The target was a ParB/Sulfiredoxin domain-containing protein from Erysipelotrichales, possibly a single domain of it.

Target sequence: MRIIKVDISQINYQYRDYDQNLYDSVMRIGFSFPIQLIIKDNKYLCLDGHKRLSVLQDILEKNPQYKRGSQVYVLIKNNDNIRSNDCWRGRNSH

Its site ran from helical I8–Q10 through the N12–D17 loop, flanked by strand residues K43 and L45 and a helix bearing Q57, L60 and E61. The binder was an antibody Fv, numbered sequentially along each chain.

Starting design: VH: DVQLQESGPGLVKPSQSLSLTCSVTGYFLTSFANYNWIRQFPGNKLEWMGYIKAGDISLYNPSLKNRVSITRDTSKNQFFLKLNSVTAEDTARYYCTRKDRGIDYWGQGTLVTVSA VL: DIVMTQSQKFMSTSVGDRVSITCKASQNLDNELAWYQQKPGQSPKLLIYSASKRYTGVPDRFTGSGSGTDFTLTINNMKSEDLADYFCQQNYSFPLTFGAGTKLELK

Here is the predicted structure of the unmutated complex.
């Protein structure tokens, strides 16, 4: 498993509704742990972290000068690790 | 007011490429929203073909087997569909759309017929 | 791919009725389900997102419910302007997929 820094604009994720607590947390302290994604057909696909990316999207659209910027730490999962059906569900956990 | 409008030829011969343009007004393509192509077949079946978003990142439906390319020109506020090697099975009404929480803006759609 | 099943292609109804349209997903979606209305000759229009949230301007007689794999669109006090095709669509994973649609018809 490896952790790298990737711009949000390079990540394929689904926009999710989120509550104000998550928005406030991301605004205040950023992401507490990496976004999980896989590489498929040379594309980054989000497995976990859709809500945090949705919050960051809204922050950046309101304020492009957001102090933490548009780059996020990501954990790239091995494709063999996603053979479980649960890996594709885009969980609403934090 | 966000508006999307499809344009392009309505008739394409088999084995050729289908090319469509979506013109967007009232919103900038540089936003983080996903700008999609969706087609509707005879019989009303809807198929998501793919999207383009900020950073010129695109993602395609695997069912299209690499025949699809979606690109944009942000200076003209337009995005484009190219579908290669078309057959009669590609006959459909093609929509350009914007997605945020849901697909909240749809163009009027343009009918593309693939026929010899 | 996530398969979205709308088991009834047609539903006969009358003005004033309460109508329920169902949609089943082949795997858990949490609440990542949208509903669209399409009238003849028109583009689809977003009604419901996140399973139960009405889009701006949608009348409150439209309600969405369900989570996981079983979802329902309910129209209370059906009106003639509600005669249309209705599609569900999942936002859980790529590729995005739609149900085959349910057409509401007058009895």
């Amino acid at each position: 498993m490896r952790i790298i820094k990737v711009d949000i604009s390079q990540i394929n994720y689904q926009y999710r509704d989120y509550d104000q607590n998550l928005y406030d947390s991301v605004m205040r302290i950023g992401f507490s742990f990496p976004i999980q994604l896989i590489i498929k057909d040379n594309k980054y696909l989000c497995l976990d972290g859709h809500k945090r990316l949705s919050v960051l999207q809204d922050i950046l659209e309101k304020n492009p000068q957001y102090k933490r910027g548009s780059q996020v730490y990501v954990l790239i999962k091995n494709n063999d690790n996603i053979r479980s059906n649960d890996c594709w569900r885009g969980r609403n956990s934090h | 007011d966000v508006q999307l409008q499809e344009s392009g030829p309505g008739l394409v011969k088999p084995s050729q490429s289908l090319s469509l343009t979506c013109s967007v007004t009232g919103y900038f393509l540089t936003s983080f929203a996903n700008y999609n192509w969706i087609r509707q077949f005879p019989g009303n079946k809807l198929e998501w073909m793919g999207y383009i978003k900020a950073g010129d990142i695109s993602l395609y439906n695997p069912s299209l087997k690499n025949r699809v390319s979606i690109t944009r020109d942000t200076s003209k506020n337009q995005f484009f569909l190219k579908l290669n090697s078309v057959t009669a099975e590609d006959t459909a009404r093609y929509y350009c759309t914007r997605k945020d929480r849901g697909i909240d803006y749809w163009g009027q759609g343009t009918l593309v017929t693939v026929s010899a | 791919d996530i398969v979205m099943t709308q088991s009834q292609k047609f539903m006969s109804t009358s003005v004033g009725d309460r109508v329920s349209i169902t949609c089943k997903a082949s795997q858990n979606l949490d609440n990542e389900l949208a509903w669209y209305q399409q009238k003849p000759g028109q583009s689809p229009k977003l009604l419901i997102y996140s399973a139960s949230k009405r889009y701006t301007g949608v009348p409150d007689r439209f309600t969405g419910s369900g989570s996981g794999t079983d979802f329902t669109l309910t129209i209370n006090n059906m009106k003639s302007e509600d005669l249309a095709d209705y599609f569900c669509q999942q936002n859980y994973s790529f590729p995005l997929t739609f149900g085959a649609g349910t057409k509401l018809e007058l009895k």

Every structure and binding effect described here was computed, not measured. Each mutant added one substitution to the current lead, initially the starting design, and was compared with that lead.

## Light-chain F94L

Once light-chain F94L was introduced, the predicted interaction weakened. The CDR-L3 phenylalanine had lain against target N12, Y13 and Q14, whereas leucine contacted W88 instead. Heavy-chain R101 gained a hydrogen bond to target Y15, but the broad ring probably covered the loop better, and it was kept.

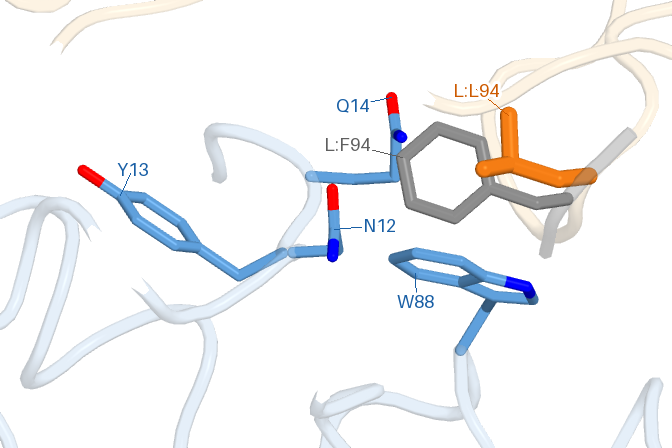
Light-chain F94L with target N12, Y13, Q14 and W88; close-ups show the old side chain gray, the new one orange and target residues blue. Each close-up shows one of several predicted models, with close polar atoms joined by dashes; the text counts only contacts that most of the models share.

## Heavy-chain L59I

Heavy-chain L59I was flagged as a possible affinity loss in the prediction. Both CDR-H2 side chains packed against target N12 and L45. Heavy-chain R101 again bonded to target Y15, but light-chain F94 lost contact with target Y13. Branching nearer the backbone may have disturbed the shared packing, and leucine stayed.

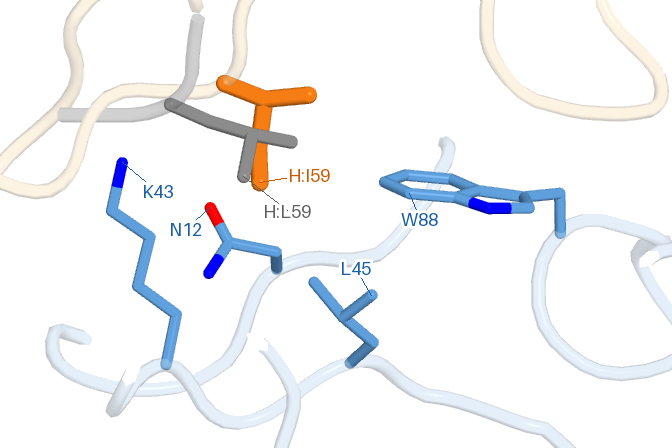
Heavy-chain L59I with target N12, K43, L45 and W88.

## Heavy-chain D100K

With heavy-chain D100K, the predicted result was an improvement in binding. The CDR-H3 aspartate had only grazed target Y15. Lysine formed a salt bridge with target E61, and heavy-chain G55 gained a backbone hydrogen bond to target Q10. Replacing a negative charge probably suited the acidic helix carrying target D58 and E61. This mutant became the current lead.

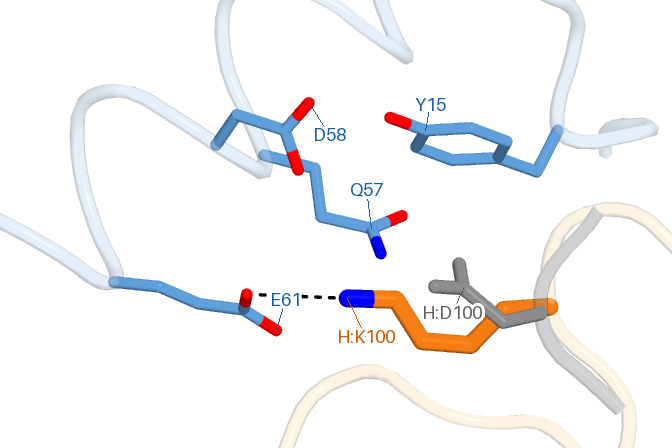
Heavy-chain D100K with target Y15, Q57, D58 and E61.

## Heavy-chain I57N

Heavy-chain I57N was computed to be probably a better binder. In CDR-H2, isoleucine had rested on target Q10 and I11. Asparagine kept the Q10 contact and hydrogen-bonded to target N12 and the S9 backbone, suggesting that this polar surface rewarded an amide. Heavy-chain L59 also reached target K43, although the heavy-chain G55 bond disappeared. The substitution was carried forward.

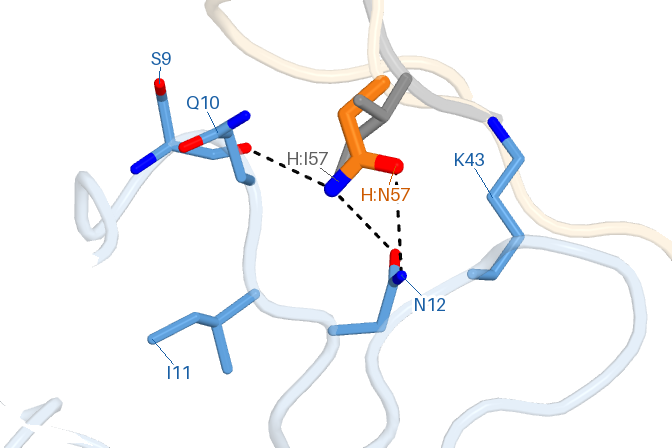
Heavy-chain I57N with target S9, Q10, I11, N12 and K43.

## Heavy-chain R101G

After heavy-chain R101G, the modelled interaction persisted essentially unaltered. Yet the CDR-H3 arginine had packed against and hydrogen-bonded to target Y15 and formed a salt bridge with D17, while glycine merely brushed Y15. Heavy-chain N57 also lost its packing against target Q10. The contacts did not explain this tolerance, and arginine stayed.

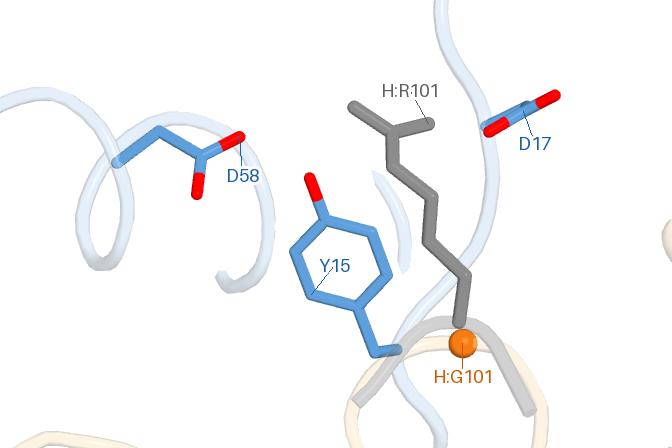
Heavy-chain R101G with target Y15, D17 and D58.

## Heavy-chain S58L

The prediction flagged heavy-chain S58L as a possible loss of affinity. This CDR-H2 position kept its backbone hydrogen bond to target K43, but neighbouring heavy-chain L59 no longer packed against that lysine. The lost contact may have contributed, and serine was retained.

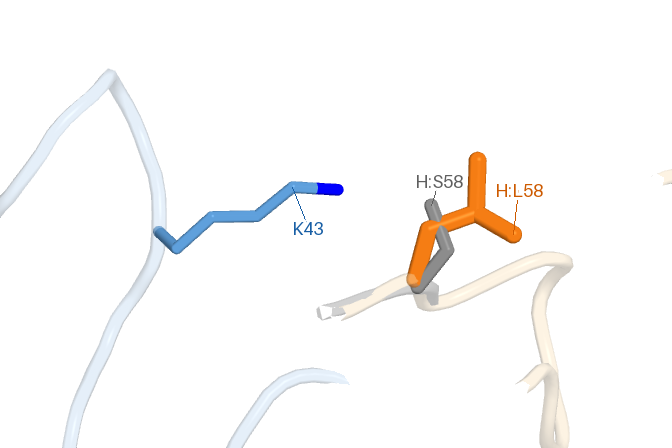
Heavy-chain S58L with target K43.

## Heavy-chain F32R

When the binder took on heavy-chain F32R, predicted binding improved. The CDR-H1 phenylalanine had packed against target I8, Q57, L60 and E61. Arginine gave up I8 but kept the others, with backbone hydrogen bonds to Q57 and E61 and a salt bridge to E61. Its long stem apparently preserved packing while its tip matched the acid.

Heavy-chain N57 gained a hydrogen bond to target K43. Heavy-chain K100 lost its bridge to target E61 and was subsequently seen paired with D58. This mutant became the current lead.

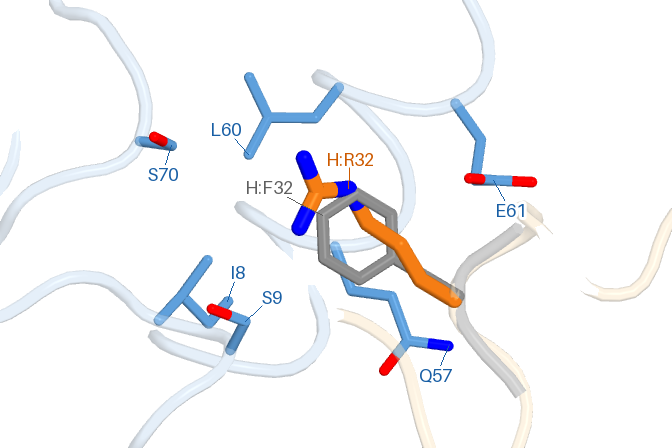
Heavy-chain F32R with target I8, S9, Q57, L60, E61 and S70.

## Light-chain E32Q

Light-chain E32Q was modelled as probably a neutral change. The CDR-L1 glutamine still lay against target R16 but lacked glutamate's salt bridge. Light-chain Y92 lost its backbone bond to R16, and light-chain K53 its packing against target D17. These losses left the outcome unexplained, and glutamate stayed.

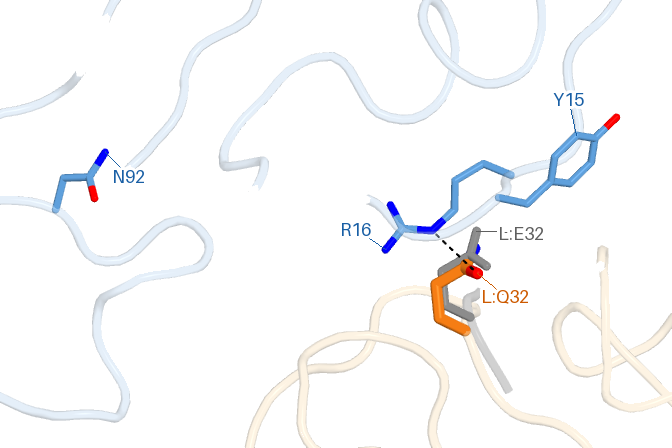
Light-chain E32Q with target Y15, R16 and N92.

## Light-chain S93D

Once light-chain S93D was in place, the predicted interaction remained much the same. Serine and aspartate alike only skimmed target Q14, so the added CDR-L3 charge seemed to find no partner. The current lead stood.

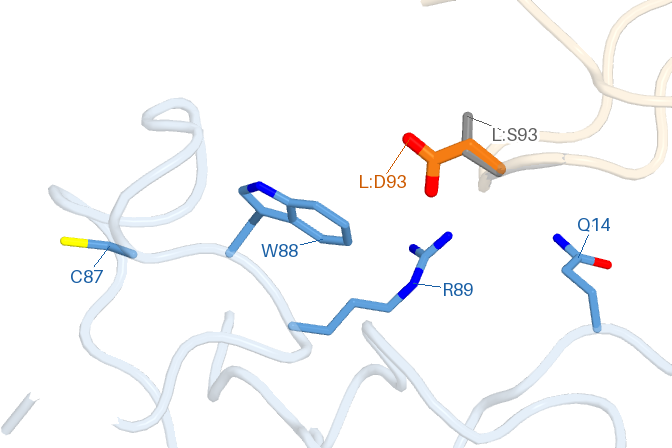
Light-chain S93D with target Q14, C87, W88 and R89.

## Light-chain Y92L

Light-chain Y92L was flagged as possibly making no difference to computed affinity. This CDR-L3 position bonded to target R16 through its backbone, which leucine could do as well as tyrosine. Heavy-chain K99 gained a hydrogen bond to target Q14 without evident benefit, and tyrosine stayed.

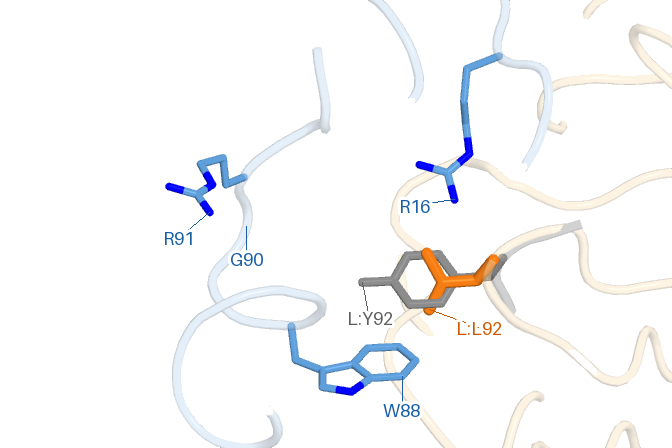
Light-chain Y92L with target R16, W88, G90 and R91.

## Heavy-chain Y51R

With heavy-chain Y51R, the expected result was a loss of binding. Both side chains hydrogen-bonded to target N12, but the surrounding CDR-H2 contacts changed. Heavy-chain K53 traded packing against target S9 for bonds to the I8 and S9 backbone, while heavy-chain N57 and L59 both lost target K43. Tyrosine probably supported the loop's arrangement better, and it was kept.

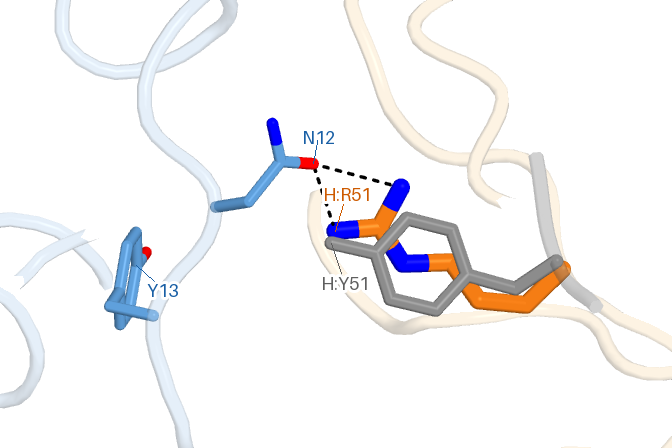
Heavy-chain Y51R with target N12 and Y13.

## Light-chain S93P

Light-chain S93P was probably neutral for predicted binding. Proline grazed target Q14, as serine had, and also W88. Such marginal contact suggested that the side chain mattered little here, and the substitution was not adopted.

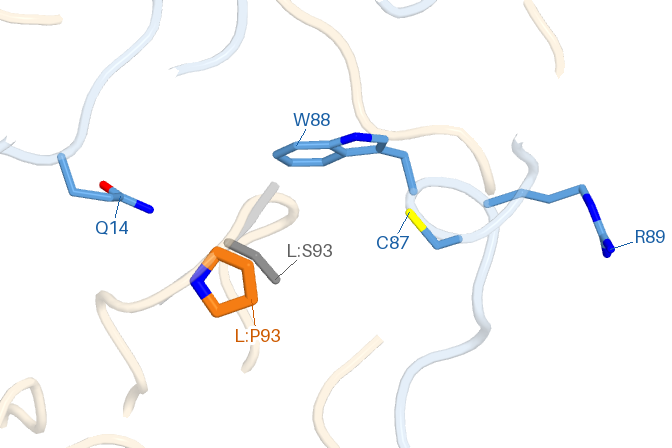
Light-chain S93P with target Q14, C87, W88 and R89.

## Light-chain Q27L

After light-chain Q27L, the computed interaction was about as strong as before. Neither side chain at this CDR-L1 position contacted the target consistently, so the added hydrophobicity presumably had nothing to act on. Glutamine stayed.

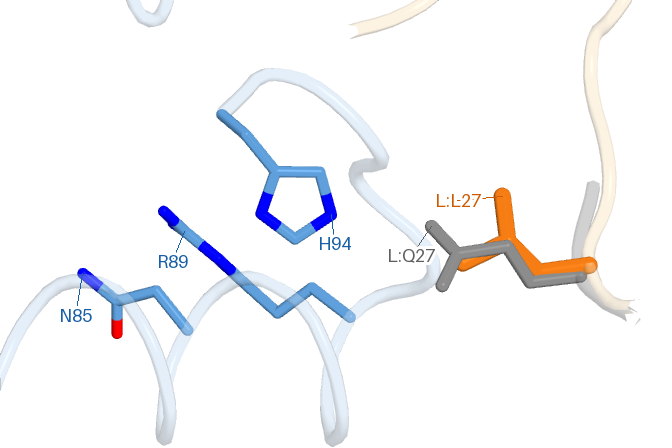
Light-chain Q27L with target N85, R89 and H94.

## Light-chain Y92F

The prediction marked light-chain Y92F as possibly inconsequential for affinity. Phenylalanine kept the backbone bond to target R16 and added packing against R89. As with leucine, the main chain seemed to be what counted, and the current lead was unchanged.

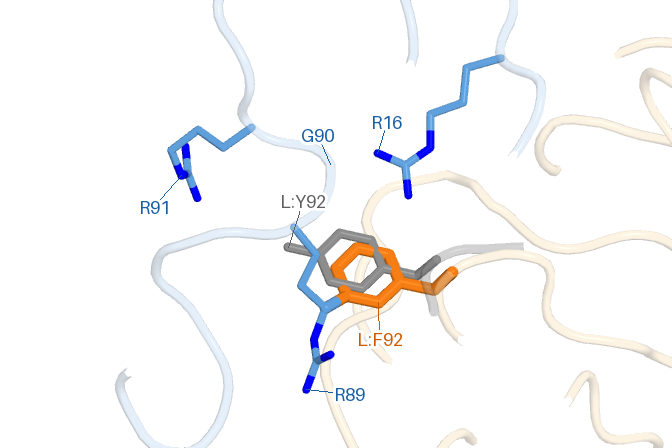
Light-chain Y92F with target R16, R89, G90 and R91.

## Heavy-chain K100Y

When the binder took on heavy-chain K100Y, predicted binding hardly changed. Lysine had packed against target Y15 and formed a salt bridge with D58, whereas tyrosine packed against and hydrogen-bonded to both. A neutral donor could apparently stand in for the positive charge, at least alongside heavy-chain R32. Lysine was retained.

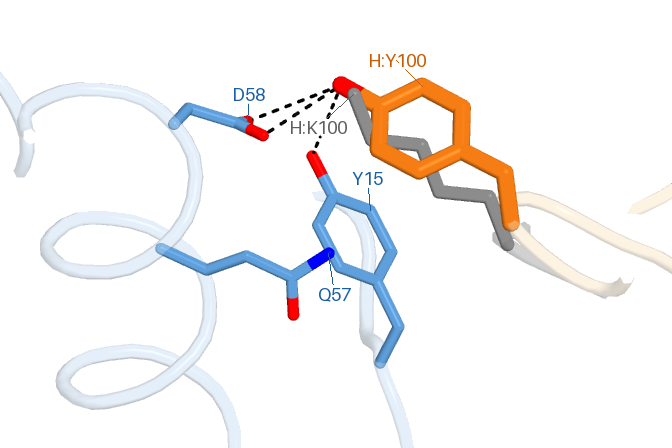
Heavy-chain K100Y with target Y15, Q57 and D58.

## Heavy-chain S31N

Heavy-chain S31N was computed to be probably neutral. The CDR-H1 serine had just reached target E61, and asparagine made no lasting contact. Heavy-chain R32 lost its packing against E61 but kept the salt bridge, which perhaps sufficed. Serine stayed.

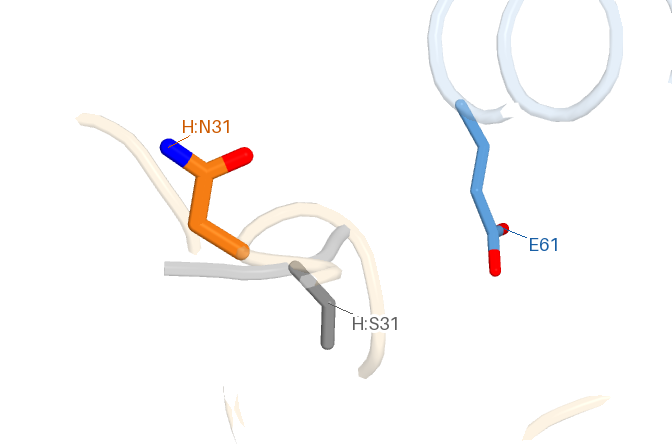
Heavy-chain S31N with target E61.

## Heavy-chain S58W

Once heavy-chain S58W was introduced, the modelled interaction held about level. Tryptophan preserved the backbone bond to target K43 and packed against that residue too. Bulk alone therefore seemed not to explain leucine's earlier result, and unlike leucine, tryptophan left the heavy-chain L59 contact with K43 intact. It was not adopted.

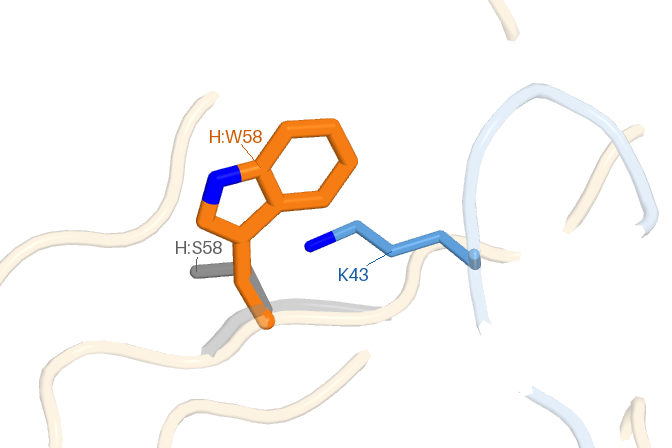
Heavy-chain S58W with target K43.

## Heavy-chain R101H

Heavy-chain R101H was flagged as possibly leaving predicted affinity unchanged. Histidine still packed against target Y15 and replaced the salt bridge to D17 with a hydrogen bond, while light-chain S50 also bonded to D17. Together with the glycine mutant, this suggested that the bridge was dispensable. Arginine remained in the current lead.

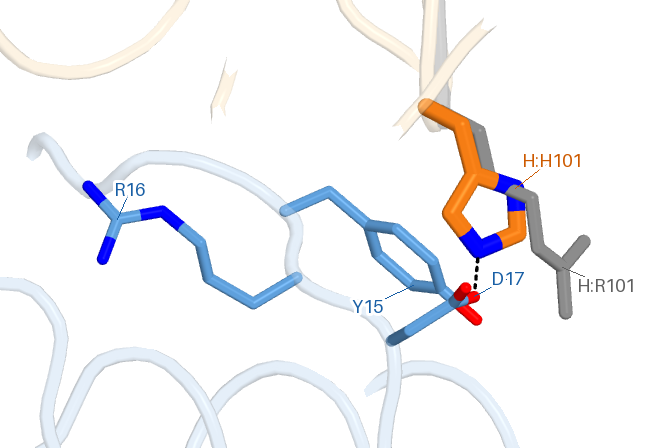
Heavy-chain R101H with target Y15, R16 and D17.

## The resulting design

The best design carried heavy-chain F32R/I57N/D100K. It was predicted to bind far better than the starting design, with a confidently modelled interface.

Final design: VH: DVQLQESGPGLVKPSQSLSLTCSVTGYFLTSRANYNWIRQFPGNKLEWMGYIKAGDNSLYNPSLKNRVSITRDTSKNQFFLKLNSVTAEDTARYYCTRKKRGIDYWGQGTLVTVSA VL: DIVMTQSQKFMSTSVGDRVSITCKASQNLDNELAWYQQKPGQSPKLLIYSASKRYTGVPDRFTGSGSGTDFTLTINNMKSEDLADYFCQQNYSFPLTFGAGTKLELK

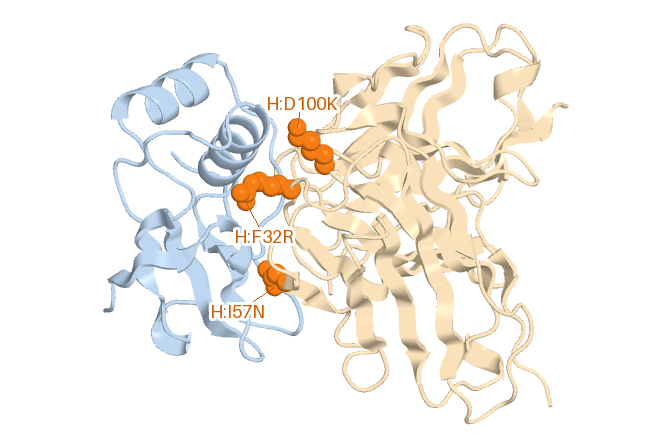
The whole final complex, with the target pale blue, the binder pale orange and side chains that differ from the start as orange spheres.

## What the target wanted

At the target helix carrying D58 and E61, the predictions favored arginine at heavy-chain 32 and lysine or tyrosine at heavy-chain 100, where aspartate was best avoided. Around target S9, N12 and K43, they favored a small hydrogen-bonding amide at heavy-chain 57.

The packing around target N12 appeared sensitive to shape. The predictions favored keeping aromatic heavy-chain Y51 and light-chain F94, along with heavy-chain L59, and avoiding arginine, leucine and isoleucine at those positions, respectively. Heavy-chain 58 accepted serine or tryptophan, while leucine was disfavored.

Contacts with target R16 and D17 were more forgiving. The salt bridges from light-chain E32 and heavy-chain R101 could each be removed with little predicted effect, and light-chain 92 kept its backbone bond with all the side chains tried. Substitutions at peripheral light-chain 27 and 93 and heavy-chain 31 offered no predicted gain.